A binder for this site had to cover greasy helical side chains while also satisfying the acidic and hydroxyl groups around them, which are costly to strip of water. The target was a STAS domain-containing protein from a Burkholderiales bacterium, and the binder was an 85-residue helical minibinder. All structures here were computed, and every verdict on binding was drawn from their modelled interfaces, not from measurement.

Target sequence: MVRNGATISIVGAITIDNVSGLIETGRAKLDPGVREIDLRGLNEVDSSAIGLLLEWQRSAQARHGVCLRFTNLPENLRSLATLYDVLELIPAS

Starting binder: MLEEAARRIEEDPELRERAARAAARHPPAVSDIKRAIRSSSPEVRERLLRYFRRLLEIAFERARRRGKPELMLVVAFLYFLIRRQ

This is the structural model for those sequences.
């Protein structure tokens, strides 16, 4: 996870193989100044990625009163969010 | 409500078969749940299943509120798979 101003960029994968570590990393790195999660660099995702993004949104709202923007969603991640009918909980804007 | 729906799927073979067919239309969702269940580390598996349970609870409640019974059935089946752990 790489921070540039108010944006955190995620590169590589979010899958069941690594999501447990990303939960903890996100808790440490998603401070009140973070407003955007850039997903352009993701090349592998599964349903655990949806759960992670929802947890990050929940945490940002609960701890800091902010709503995160999730930009550049890969097509397969968007499909999973649509399947679970939770796409509007991870808004691009 | 999700726990009750999953219990009915567990107890009623005909409902369970219908739920399985509905979920089969979404292979990635079924595959992801099954992979989490088969995780070799009990500690990691427990964390993953709690994590997936929360996702399914959110999805079920939204499907209920938005009047999407087919999605409710799919989500309840996925929860039933987790519940058997």
């Amino acid at each position: 996870m790489v921070r540039n101003g108010a944006t955190i960029s995620i590169v590589g994968a979010i899958t069941i193989d690594n999501v447990s570590g990303l939960i903890e990393t996100g808790r440490a790195k998603l401070d009140p100044g973070v407003r955007e999660i850039d997903l352009r660099g993701l090349n592998e995702v599964d349903s655990s990625a949806i759960g992670l993004l929802l947890e990050w949104q929940r945490s940002a709202q609960a701890r800091h009163g902010v709503c995160l923007r999730f930009t550049n969603l890969p097509e397969n991640l968007r499909s999973l969010a649509t399947l679970y009918d939770v796409l509007e909980l991870i808004p691009a804007s | 409500m999700l726990e009750e729906a999953a219990r009915r799927i567990e107890e009623d073979p005909e409902l369970r078969e219908r739920a399985a067919r509905a979920a089969a239309r979404h292979p990635p969702a079924v595959s992801d749940i099954k992979r989490a269940i088969r995780s070799s580390s009990p500690e990691v598996r427990e964390r993953l299943l709690r994590y997936f349970r929360r996702l399914l609870e959110i999805a079920f409640e939204r499907a209920r509120r938005r009047g999407k019974p087919e999605l409710m059935l799919v989500v309840a089946f996925l929860y039933f798979l987790i519940r058997r752990q």

The binder met the target mainly through helices 3 and 4 and nearby loops. At each step, a script made substitutions in the best binder so far, called the template.

In the first step, A29G with R35K appeared to leave predicted affinity far lower. Both lay in helix 3, where A29 had rested on target L83, and R35 had touched target I16 and formed a salt bridge with D46. No reliable complex emerged. Glycine can loosen a helix and lysine has less reach than arginine, so either could have been responsible.

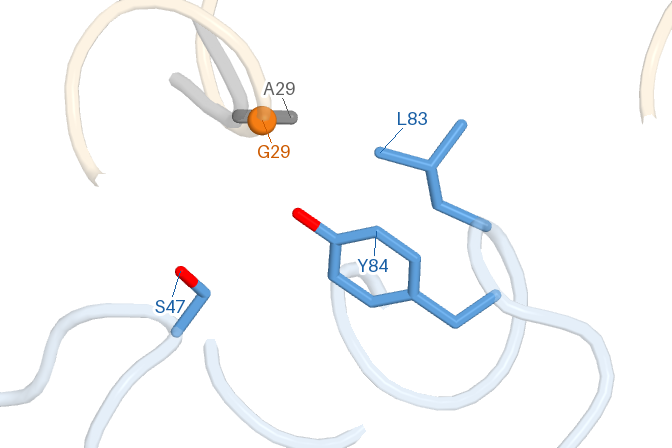
A29G near target S47, L83 and Y84, with the old side chain gray, the new one orange and target residues blue. These views use one predicted model apiece and draw its polar contacts as dashes; the text follows the consensus of the predictions, so the two can differ.

With L55F, the modelled complex seemed much more loosely bound. In helix 4, the leucine had leaned on target Y84. The phenylalanine also reached I50, G51 and L54, but binder F52 lost target S47 and binder A59 lost Y84. The ring may have wedged its neighbours away, a reminder that extra contacts need not mean a better fit.

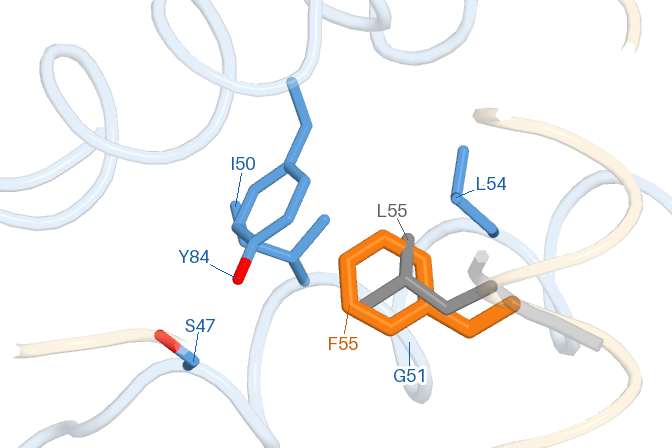
L55F beside target S47, I50, G51, L54 and Y84.

Placed in the template, A59L shifted predicted binding very unfavorably. This helix 4 alanine had sat against target Y84, and with leucine the binder had no dependable placement. There was probably room for little more than a methyl group.

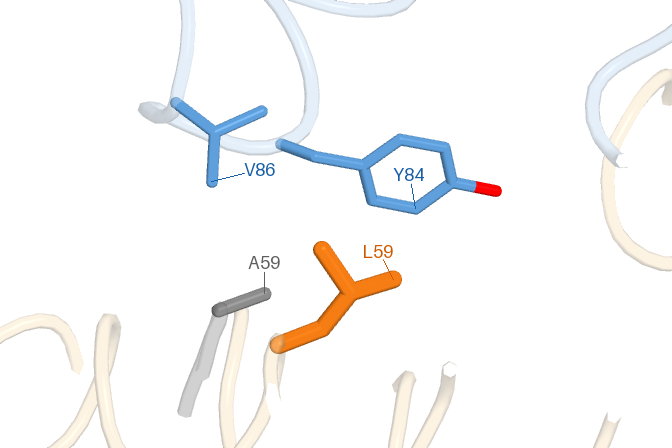
A59L beside target Y84 and V86.

On the next prediction, S39R with L56F would make binding stronger, and the pair entered the template. In helix 3, serine had made no lasting contact, whereas arginine formed a salt bridge with target E44. In helix 4, phenylalanine settled against target Y84, which leucine had only grazed. Binder L55 also gained target I50 and binder L78 gained Y84, although binder R35 lost its contacts. Either charge pairing or aromatic packing could explain the gain.

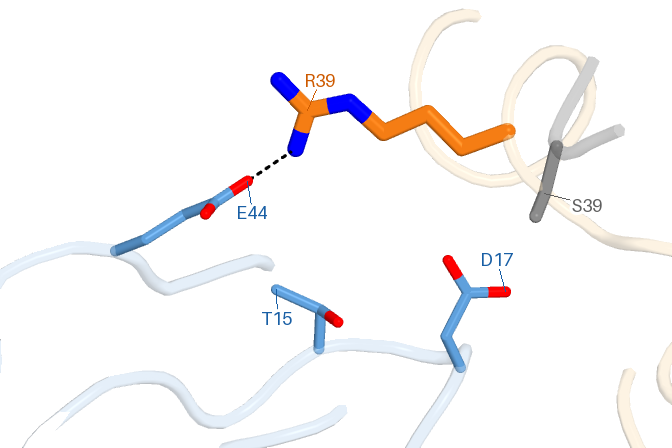
S39R near target T15, D17 and E44, with the old binder laid onto the new pose.

For the F56K and R66K variant, computed binding deteriorated. Both helix 4 lysines kept the old contacts, K56 with target Y84 and K66 with D85 and E88, so the contacts did not explain the decline. A charged chain may have been a poorer partner for tyrosine than a ring was.

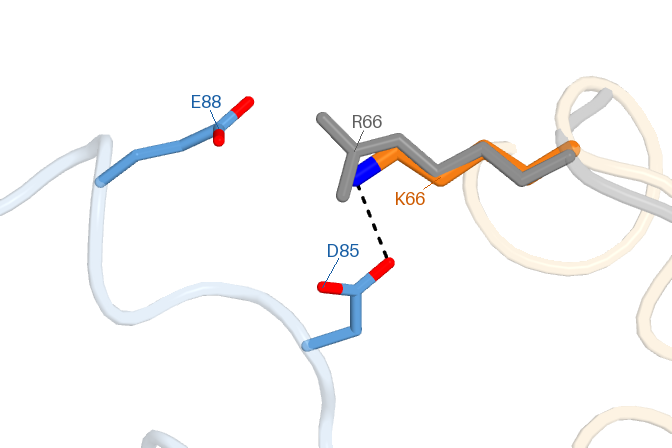
R66K beside target D85 and E88.

It seemed that S31E with D32E left predicted affinity far lower. In helix 3, S31 had no regular partner, but D32 had nestled against target D46, S47 and L80, hydrogen bonding to both the side chain and backbone of S47. The variant found no convincing pose. Glutamate may have been too long for those bonds, though the extra charge at binder position 31 could also have mattered.

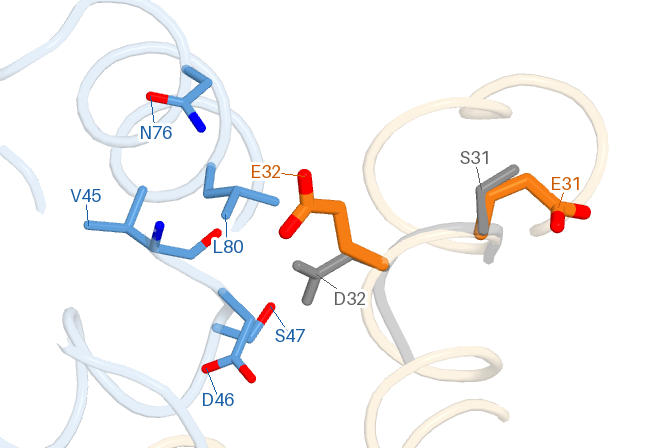
D32E and S31E near target V45, D46, S47, N76 and L80.

With R47D and L48M, the modelled complex seemed more tightly bound, and both were carried forward. In helix 4, arginine had only brushed target S20, while aspartate hydrogen bonded to it. Methionine kept leucine's contact with target I16, and binder A36 came against target D46. A carboxylate suits a serine hydroxyl and may have helped on this acidic target by finding a neutral partner, but neither substitution was tested alone.

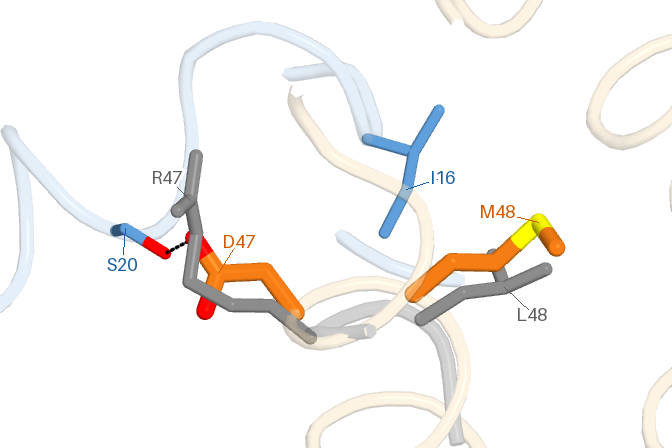
R47D and L48M beside target I16 and S20.

Introducing R35W with S41D shifted expected binding sharply for the worse. R35, in helix 3, had by now no steady partner, and tryptophan merely skimmed target D46. In the following loop, the backbone hydrogen bond from binder S41 to target D17 disappeared, though binder R39 picked up D17. Removing a positive charge and adding a negative one near these acids plausibly hurt.

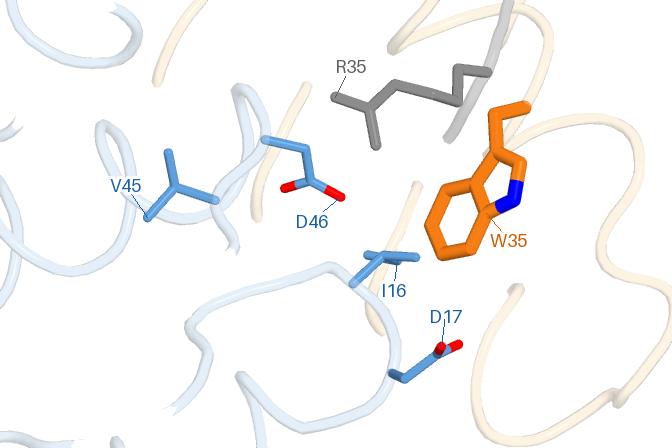
R35W near target I16, D17, V45 and D46.

By prediction, D32N with L71D would make binding far weaker. D32 had held target S47, and L71, in helix 5, had lain against target L83 and Y84. No trustworthy complex formed. Asparagine changed the hydrogen-bonding pattern while aspartate put a charge against a greasy patch, and either might have been enough.

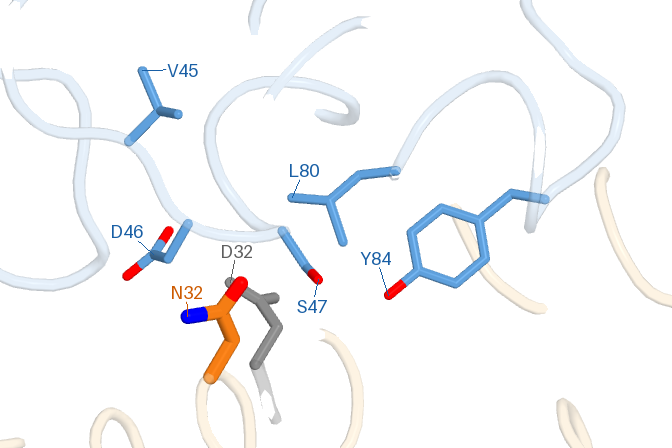
D32N near target V45, D46, S47, L80 and Y84.

For the H26L and R54K variant, modelled binding declined. The loop histidine had rested on target L83, which leucine hardly reached, and in helix 4 lysine lost arginine's salt bridge with target E55. Binder P28 moved onto L83 as binder A29 left it. Both substituted positions lost contact, so the cost could not be assigned to one.

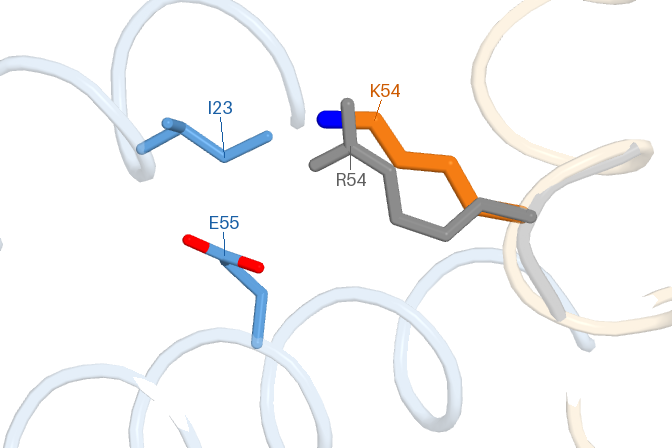
R54K near target I23 and E55.

F80S appeared to leave predicted affinity about where it was, and the template stood. Neither residue at this helix 5 position steadily touched the target, which probably explained the indifference.

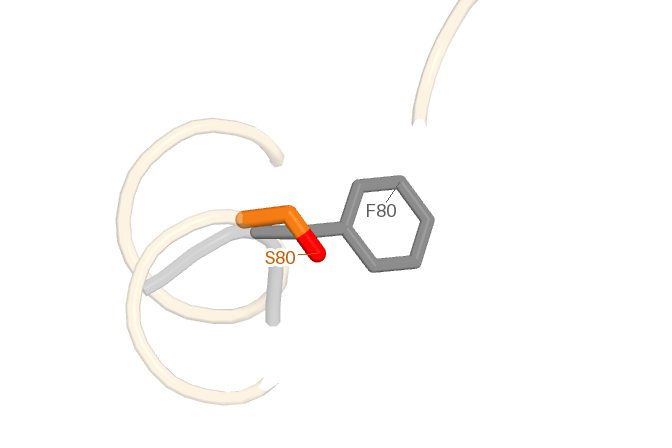
F80S, with no target residue close enough to be drawn.

With F52Y, the modelled complex seemed about as tightly bound, and the substitution was not kept. The helix 4 ring still lay on target I16, S47 and S48, and tyrosine added a hydrogen bond to the S48 backbone. That bond may only have repaid the cost of taking a hydroxyl out of water.

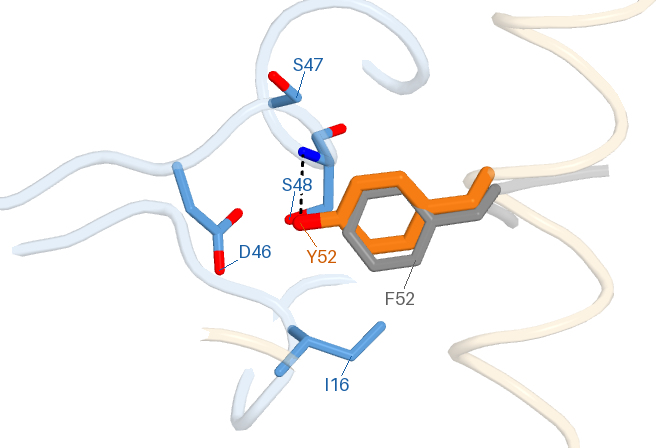
F52Y beside target I16, D46, S47 and S48.

Placed in the template, A36R shifted predicted binding very unfavorably. The helix 3 alanine had touched target D46, and arginine formed salt bridges with both E44 and D46. However, binder D32 lost its packing against target S47, binder R39 lost E44, and binder R54 lost target E55. The long side chain apparently competed with R39 and disturbed the surrounding fit.

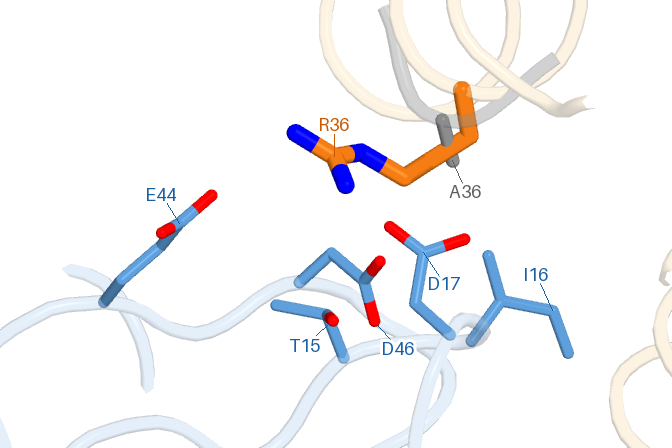
A36R near target T15, I16, D17, E44 and D46.

On this prediction, Y51I would make binding much stronger, and it joined the template. In helix 4, tyrosine had lain across target V19, S20 and I23. Isoleucine kept V19 and I23 and reached S48, while binder D47 closed in on S20. A compact aliphatic side chain probably fitted this greasy surface better than a long ring did. The gain came even though binder R54 lost its salt bridge with target E55.

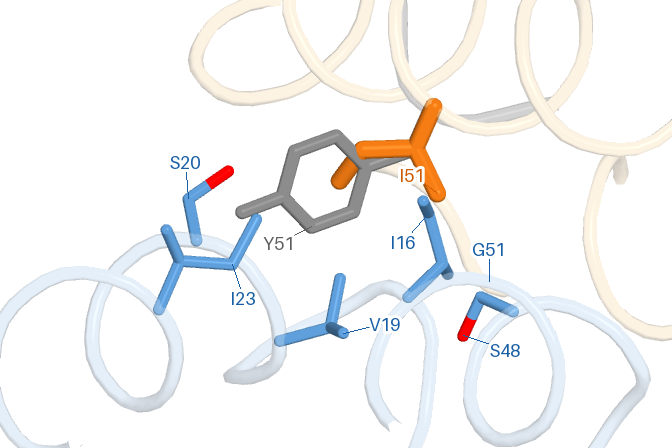
Y51I among target I16, V19, S20, I23, S48 and G51.

For the A29L and A36V variant, computed binding persisted essentially unchanged, so the template stayed. In helix 3, leucine added target Y84 to its L83 contact, and valine sat more firmly on target I16 and D46. Meanwhile, binder H26 lost L83, binder I51 lost target V19, and binder R66 lost target E88. Gains and losses seemingly cancelled.

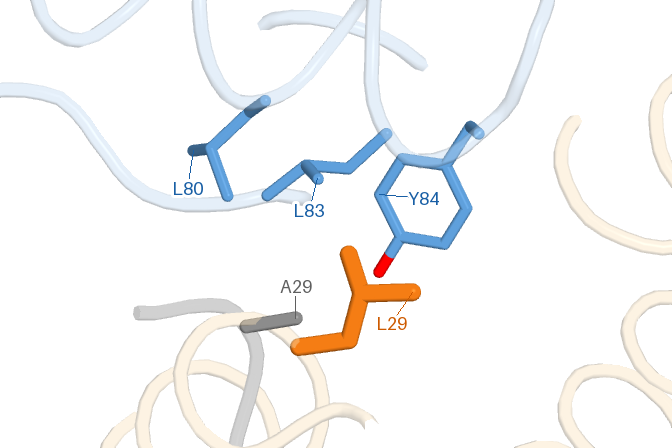
A29L beside target L80, L83 and Y84.

It seemed that L55S with L71Y left predicted affinity far lower. L55, in helix 4, had covered target S47 and I50, and L71, in helix 5, had touched target L83. The variant had no credible pose. Serine may have left a hollow, or tyrosine may have crowded its site.

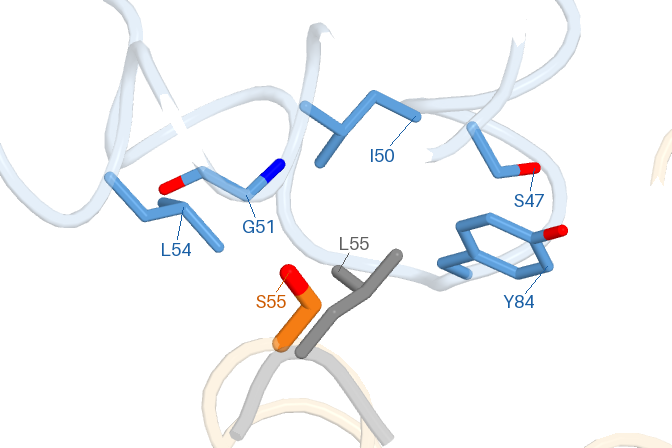
L55S near target S47, I50, G51, L54 and Y84.

With D32N and I51M, the modelled complex seemed much more loosely bound, and the binder moved on the target. In helix 3, asparagine lost the hydrogen bonds to target S47 and only grazed I16. In helix 4, methionine kept target V19 but traded I23 and S48 for G51, L52 and E55. Binder R39 and D47 also lost their bonds to target E44 and S20. Every variant lacking D32 had fared badly, suggesting an anchor, though each carried another substitution.

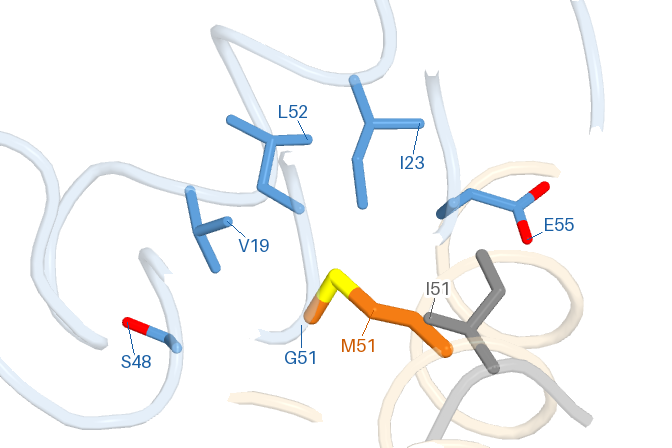
I51M near target V19, I23, S48, G51, L52 and E55, with the old binder laid onto the new pose.

The best design thus carried S39R, L56F, R47D, L48M and Y51I. It had a confidently modelled interface and was predicted to bind far better than the starting binder.

Final binder: MLEEAARRIEEDPELRERAARAAARHPPAVSDIKRAIRRSSPEVREDMLRIFRRLFEIAFERARRRGKPELMLVVAFLYFLIRRQ

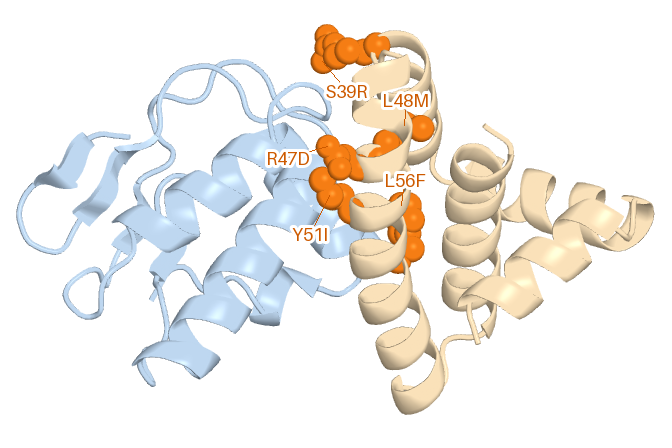
The final complex, with the target pale blue, the binder pale orange and side chains that differ from the start as orange spheres.

Overall, the predictions favored a closely fitted hydrophobic centre. The clearest preference was isoleucine at binder position 51, against target V19 and I23. Around it, they favored leucine at 55 against target I50, a ring at 52 over target S47 and S48, and a small residue at 59. Binder M48 covered target I16, while binder F56, L71 and L78 covered the target's L83 and Y84 patch.

Among polar groups, the predictions favored keeping binder D32 on target S47, with binder R39 facing target E44 and binder D47 facing S20, though this evidence came from paired substitutions. Binder R62, R66 and K68 supplied positive charge for target D85 and E88. The changes to avoid were extra bulk at binder positions 55 and 59, arginine at 36 and, less certainly, replacing D32, putting polar groups in place of the interface leucines, or adding negative charge beside the target's acids.